Designing a nanobody against adenosylcobinamide kinase

Target, bacterial adenosylcobinamide kinase: MDGAAGSGRRLVFVLGGARSGKSAFAQRLCESLAGGGLYLATARALDDEMRERIRRHRSSRSERWTTVEEPLRVVEVLEETDAPVVLLDCLTLWLSNLLGAGLDDRAAAGEAERLVRLFGDDAAAHGPPQTVVAVSNEVGLGIVPENALARRFRDLAGSVNRTVAAAAHEVHFIAAGLPVRLK

Starting nanobody (both chains are numbered sequentially): QVQLVESGGGLVQAGGSLRLSCAASGNINGEFEVGWYRQTPGSQRELVATIELIGFILAGNTNYVDSVKGRFTISGDNAKNTVYLQMSSLKPEDTAVYYCNLDVHGSDPDLEYDYWGQGTQVTVSS

Backbone model:
Amino acid sequence: MDGAAGSGRRLVFVLGGARSGKSAFAQRLCESLAGGGLYLATARALDDEMRERIRRHRSSRSERWTTVEEPLRVVEVLEETDAPVVLLDCLTLWLSNLLGAGLDDRAAAGEAERLVRLFGDDAAAHGPPQTVVAVSNEVGLGIVPENALARRFRDLAGSVNRTVAAAAHEVHFIAAGLPVRLK
Amino acid sequence: QVQLVESGGGLVQAGGSLRLSCAASGNINGEFEVGWYRQTPGSQRELVATIELIGFILAGNTNYVDSVKGRFTISGDNAKNTVYLQMSSLKPEDTAVYYCNLDVHGSDPDLEYDYWGQGTQVTVSS
Repeated sequence: MDGAAGSGRRLVFVLGGARSGKSAFAQRLCESLAGGGLYLATARALDDEMRERIRRHRSSRSERWTTVEEPLRVVEVLEETDAPVVLLDCLTLWLSNLLGAGLDDRAAAGEAERLVRLFGDDAAAHGPPQTVVAVSNEVGLGIVPENALARRFRDLAGSVNRTVAAAAHEVHFIAAGLPVRLK
Repeated sequence: QVQLVESGGGLVQAGGSLRLSCAASGNINGEFEVGWYRQTPGSQRELVATIELIGFILAGNTNYVDSVKGRFTISGDNAKNTVYLQMSSLKPEDTAVYYCNLDVHGSDPDLEYDYWGQGTQVTVSS
């Protein structure tokens, strides 16, 4: 609760393995902070049937939540929104999207640096107060992958997770549905 | 629309090798698990191997049922939107129809569904 009242952005970082419950925890946290906000998805629905099911499912939960699918321009969305709470889901897929769009590792890491700079001391760069809850996969605890692209991605994602965790005001690690506060 | 097409099955002698492919069509971008399952007549499908992926890049674990550990390897190829099952040291009991499953488990835990391929026959003769 240190000095961010009314003037800055706050970053909460939620990390966990696949099927760890990280997204459910992040969603519950977002709902506890505000009655509405922005769900910023870096995934696109795989087909029209999935997209419609997602729309119907989310609409039945709350009318005060808006969904934006944005696989690439995450920083720009965060700069433009006035939502008091944003659930960013997820950073790991965002990195995959950036590589798929042709960015090399350094450029993709540069986008993560742009992201964390939104949460620095420079209030002139922030816009209105908001909390961003960012979800990411922990990819470094598994067996080292056999193919080079997977090893490269694991290293990049680990580096980005370190960068984001260092800038975050809170860090939660989710294991088997149970949160552990790391920061 | 997403479609999964398996290939690479066939007849092989015991001790031999095959590589199965599961090629996904459509504009796939997400966090998902791909699994290989197999089925013999009169039985339910049983899990063989899984791989956790983000955009067809390994982002989590690979897992194998005990009977195939050390003999089968599951992997992804993001350039081709394909998952492979490399099978070696094949045994007659590996004879089955092999199915590919793509299980979408995005950020919303209440919204899960999956896609299935049509299957490819693997026959291992003694």

Every structure and change in binding described here is a computational prediction, unconfirmed by measurement.

Step 1. Q: Is predicted binding diminished or enhanced with glutamate in place of the binder's Gly30, in CDR1? A: Diminished. Glycine grazes the target's Ala43 and Leu93, while the glutamate variant finds no reliable pose. This nonpolar spot probably cannot accommodate a long, charged side chain. The starting design remains the current lead.

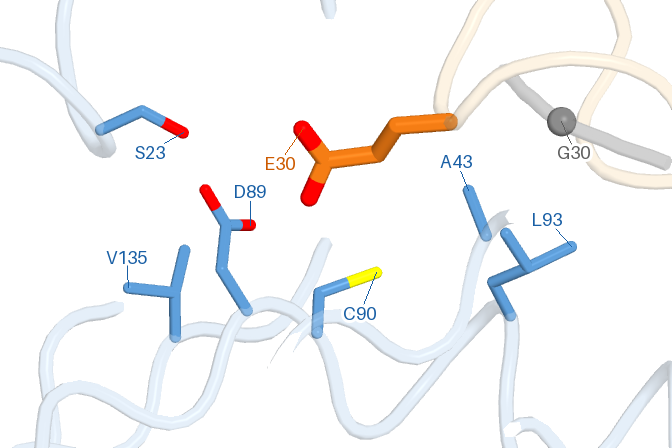
Glutamate in place of Gly30, with the old side chain gray, the new one orange and target residues, including Ala43 and Leu93, blue. The close-ups each come from a single predicted structure, whose polar contacts are dashed; the text goes by what most predictions agree on, which may be fewer bonds.

Step 2. Q: How would you classify the predicted effect of alanine in place of Gly30, with methionine in place of Gly106 and valine in place of Pro109 in CDR3? A: Enhancing. Ala30 adds a light touch on the target's Leu46, and Met106 gains packing against its Ala43, Met50 and Ile54. Position 109 shifts from the target's Ala24 to its Ile54, His57 and Arg58. Together, these nonpolar contacts seem to outweigh two salt bridges lost elsewhere. All three mutations are kept.

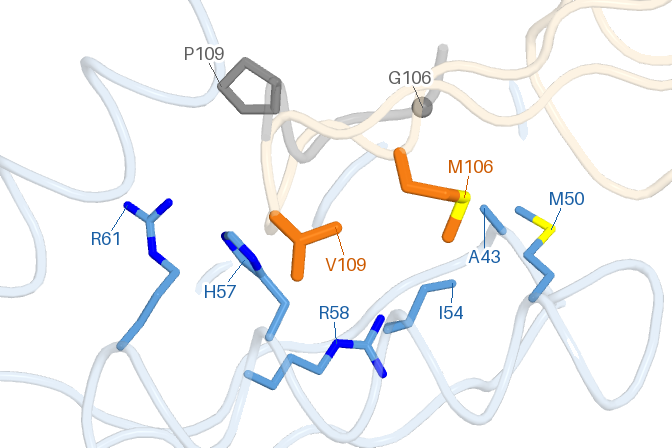
Valine in place of Pro109 and methionine in place of Gly106 near the target's Met50, Ile54 and His57, with the old binder overlaid on the new pose.

Step 3. Q: Is lysine in place of Val109 expected to be harmful or helpful? A: Harmful. Valine rests on the target's Ile54, His57 and Arg58, with a backbone hydrogen bond to His57. Lysine holds no lasting contact, perhaps because Arg58 repels its positive charge. Valine stays.

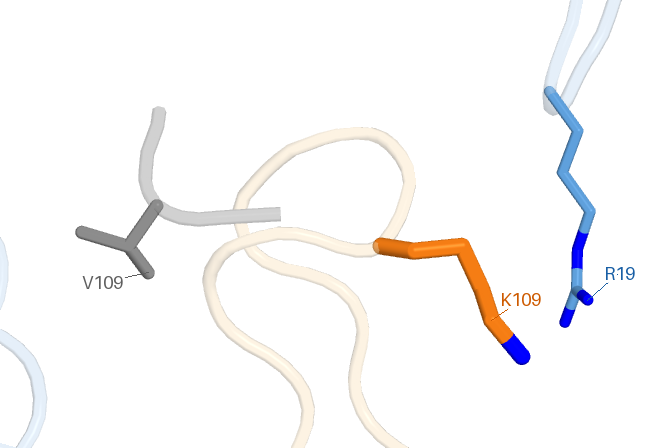
Lysine in place of Val109, with the target's Arg19 drawn and the old binder overlaid on the new pose.

Step 4. Q: Will glycine in place of CDR2's Ile54, tyrosine in place of Asp108 and phenylalanine in place of Leu111 strengthen predicted binding? A: No, it stays about the same. Glycine gives up packing on the target's Thr92 and Leu93. Tyr108 trades a salt bridge to the target's Arg58 for broader packing and a hydrogen bond to its Glu69, while Phe111 adds the target's Arg53 and Ile54. Gains and losses may cancel, and nothing is kept.

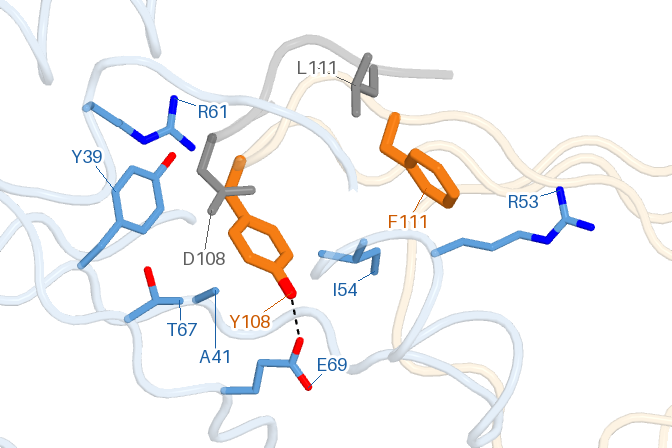
Tyrosine in place of Asp108 and phenylalanine in place of Leu111, near the target's Tyr39, Arg53, Ile54 and Glu69.

Step 5. Q: Do isoleucine in place of Leu111 and aspartate in place of Glu112 help or hurt predicted binding? A: Neither. Ile111 extends packing from the target's His57 to its Arg53 and Ile54, and Asp112 forms a salt bridge with its Arg19. Extra contacts need not bring a gain. The current lead stands.

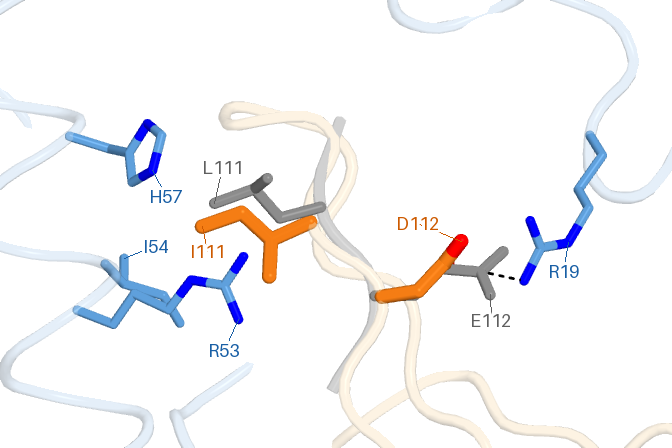
Isoleucine in place of Leu111 and aspartate in place of Glu112, with the target's Arg19, Arg53, Ile54 and His57.

Step 6. Q: Is predicted binding diminished or enhanced with tryptophan in place of Asn29, threonine in place of Gly55 and asparagine in place of Asp108? A: Diminished. In the current lead, Asn29 hydrogen-bonds to the target's Arg44 and Asn97, Gly55 brushes its Ser96, and Asp108 pairs with its Arg58. The variant has no dependable pose, so crowding and lost charge remain guesses. All three mutations are dropped.

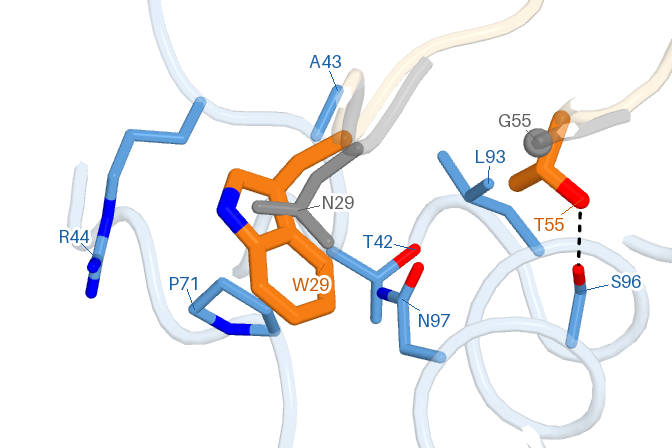
Tryptophan in place of Asn29 and threonine in place of Gly55, near the target's Arg44, Ser96 and Asn97.

Step 7. Q: How would you classify the predicted effect of serine in place of Val109 and proline in place of Tyr113? A: Detrimental. Both original residues lie along the target helix running from Met50 to Arg58, and the variant cannot be placed with confidence. Serine offers less nonpolar surface and proline constrains the backbone, so either could be responsible. Neither is kept.

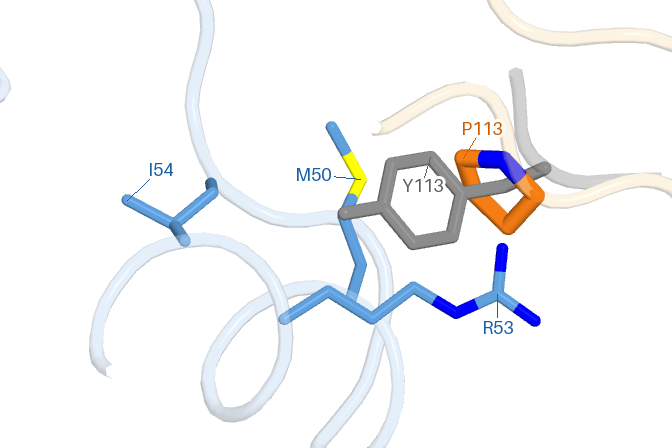
Proline in place of Tyr113, beside the target's Met50, Arg53 and Ile54.

Step 8. Q: Are tyrosine in place of Asn29 and phenylalanine in place of CDR2's Leu53 expected to be harmful or helpful? A: Helpful. Tyr29 loses the hydrogen bond to the target's Asn97 but retains the backbone bond to its Arg44 and packs against its Pro71, Leu72 and Asn97. Position 53 makes no steady contact either way. The tyrosine ring is the likelier contributor, though it is not tested alone. Both mutations join the current lead.

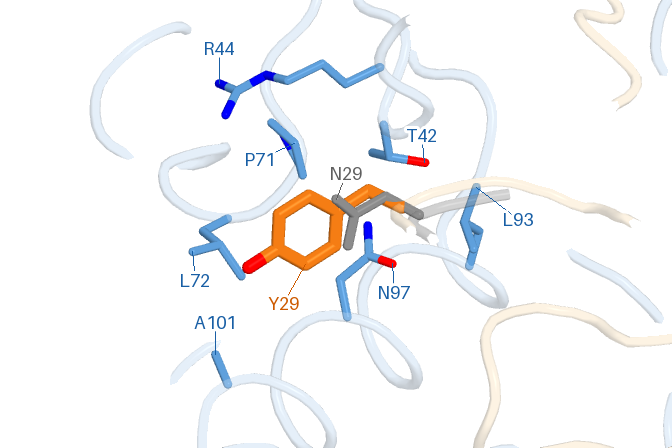
Tyrosine in place of Asn29, among the target's Arg44, Pro71, Leu72 and Asn97.

Step 9. Q: Will methionine in place of Val34, in CDR1, let the modelled binder engage more strongly? A: Yes, more strongly. Neither residue keeps contact with the target, and the binder's Ile57 even loses its packing on the target's Leu99. The contacts do not explain this gain. Met34 is carried forward.

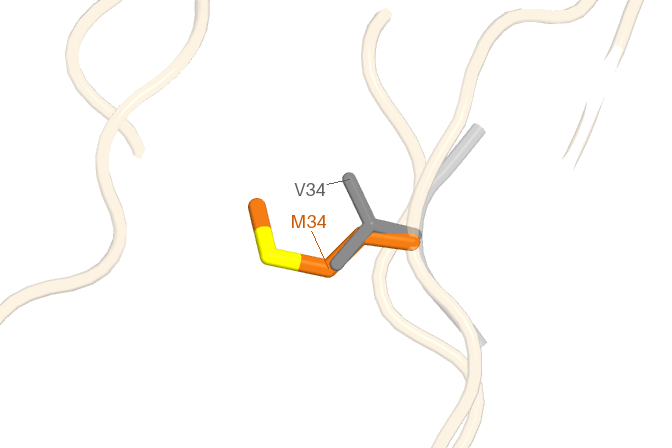
Methionine in place of Val34, with no target residue near enough to draw.

Step 10. Q: Do tyrosine in place of CDR2's Phe56 and isoleucine in place of Met106 help or hurt predicted binding? A: They help. Tyr56 preserves the backbone hydrogen bond to the target's Ser96 and the packing on its Leu99, Gly100 and Leu149. Ile106 holds the target's Met50 and Ile54 but releases its Ala43, which the binder's Tyr29 now reaches. The loops may fit together better, but neither mutation can be credited alone. Both are kept.

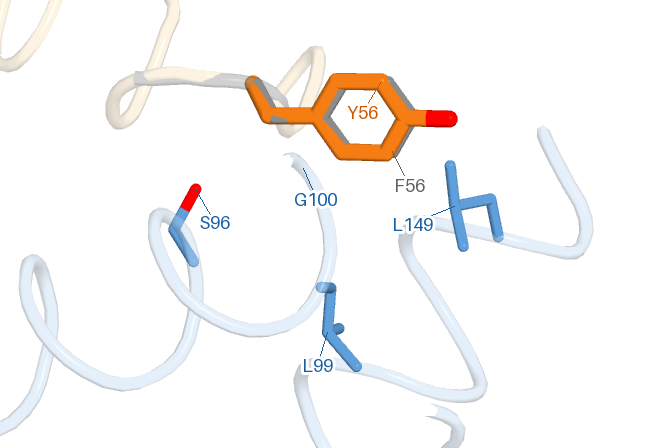
Tyrosine in place of Phe56, beside the target's Ser96, Leu99, Gly100 and Leu149.

Step 11. Q: Is predicted binding diminished or enhanced with aspartate in place of Tyr29 and tryptophan in place of CDR3's Leu102? A: Greatly diminished. Asp29 keeps the backbone bond to the target's Arg44 but no longer packs on that residue or Ala43. Trp102 presses on the target's Leu46, which the binder's Tyr115 stops contacting. Either the lost ring or the added bulk could be costly. Both are discarded.

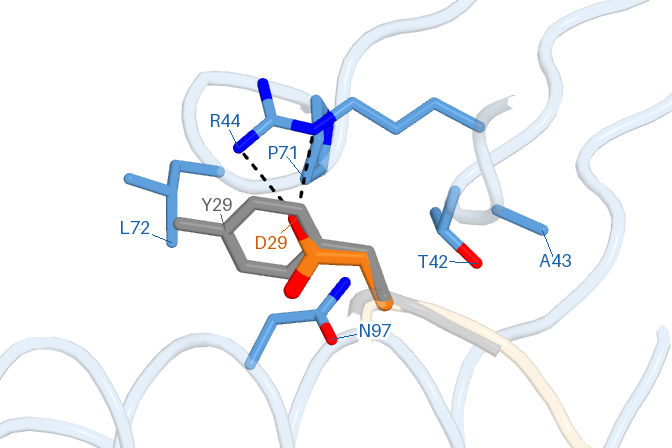
Aspartate in place of Tyr29, near the target's Ala43, Arg44, Pro71 and Asn97.

Step 12. Q: How would you classify the predicted effect of aspartate in place of Tyr29 with tryptophan in place of Gly55? A: Strongly detrimental. No credible pose emerges. Both variants carrying Asp29 fall sharply, suggesting that the ring matters. Gly55 may also lack room for a side chain beside the target's Leu93 and Ser96. The current lead is unchanged.

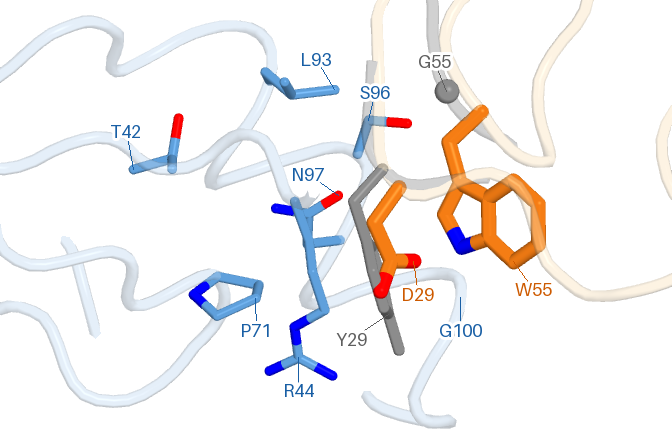
Aspartate in place of Tyr29 and tryptophan in place of Gly55, near the target's Arg44, Pro71, Leu93 and Ser96.

Step 13. Q: Is glycine in place of Ala30 expected to be harmful or helpful? A: Very harmful. Removing one methyl group ends a faint contact with the target's Leu46, and the binder's His105 loses hold of the target's Arg19. So large an effect suggests that alanine also steadies the loop. This isolated reversal supports Ala30, which stays.

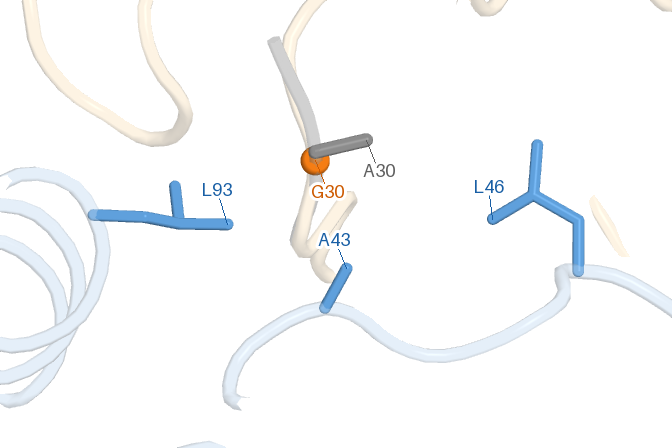
Glycine in place of Ala30, near the target's Ala43, Leu46 and Leu93.

Step 14. Q: Will threonine in place of the binder's Ile54 and arginine in place of Tyr115 let it engage more strongly in the model? A: No, far less strongly. Threonine still meets the target's Leu93 and Ser96 but loses its Thr92. Arg115 forms a salt bridge with the target's Asp47, giving up tyrosine's packing on Leu46 and Asp47. The charge pair apparently cannot compensate for the lost packing. Neither mutation is kept.

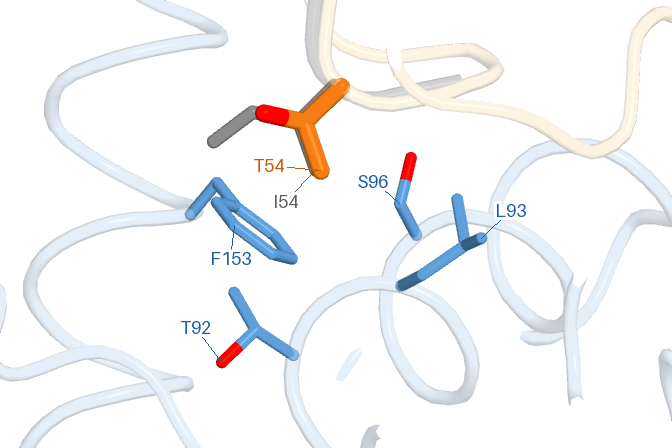
Threonine in place of the binder's Ile54, beside the target's Thr92, Leu93 and Ser96.

Step 15. Q: Do aspartate in place of Glu112 and isoleucine in place of Tyr113 help or hurt predicted binding? A: Neither. Both acids pair with the target's Arg19, and isoleucine covers its Met50 and Arg53 as tyrosine does, so these roles seem to tolerate substitution. The current lead stands.

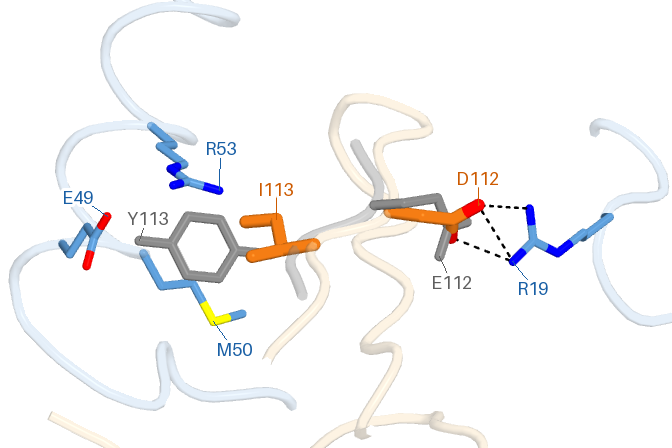
Isoleucine in place of Tyr113 and aspartate in place of Glu112, with the target's Arg19, Met50 and Arg53.

The best design comes from step 10 and carries Tyr29, Ala30, Met34, Phe53, Tyr56, Ile106 and Val109. It is predicted to bind far better than the start, with a confidently modelled interface.

Final sequence: QVQLVESGGGLVQAGGSLRLSCAASGNIYAEFEMGWYRQTPGSQRELVATIEFIGYILAGNTNYVDSVKGRFTISGDNAKNTVYLQMSSLKPEDTAVYYCNLDVHISDVDLEYDYWGQGTQVTVSS

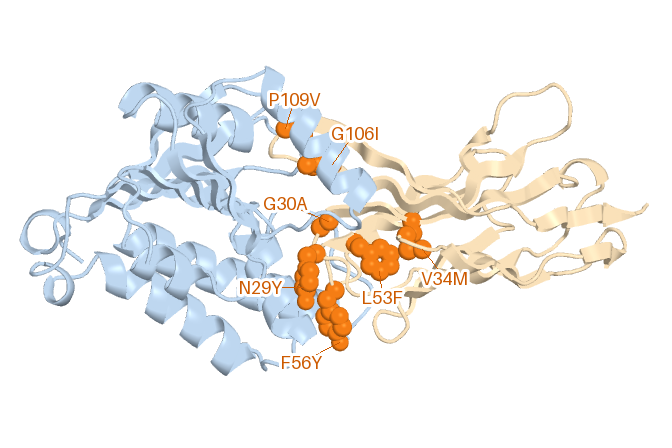
The final complex, with the target pale blue, the binder pale orange and side chains that differ from the start as orange spheres.

The predictions favor a binder that packs against this target with all three loops. In CDR1, they favor tyrosine at 29 against the target's Arg44 and Pro71, alanine at 30, and methionine at 34 away from the interface. In CDR2, Ile54, Tyr56 and Ile57 cover the target's Thr92, Leu93, Leu99, Leu149 and Phe153, with backbone bonds to its Ser96.

In CDR3, they favor nonpolar or aromatic side chains at 106, 109 and 113 along the target's Met50 to Arg58 helix, and tyrosine at 115 over its Leu46 and Asp47. Acids at 108 and 112 complement the target's arginines, though Asp108 may be replaceable.

The predictions disfavor glycine or glutamate at 30 and lysine at 109. With less certainty, since these appear only in combinations, they also argue against aspartate at 29, any enlargement of Gly55, proline at 113, and trading nonpolar packing for polar or charged side chains.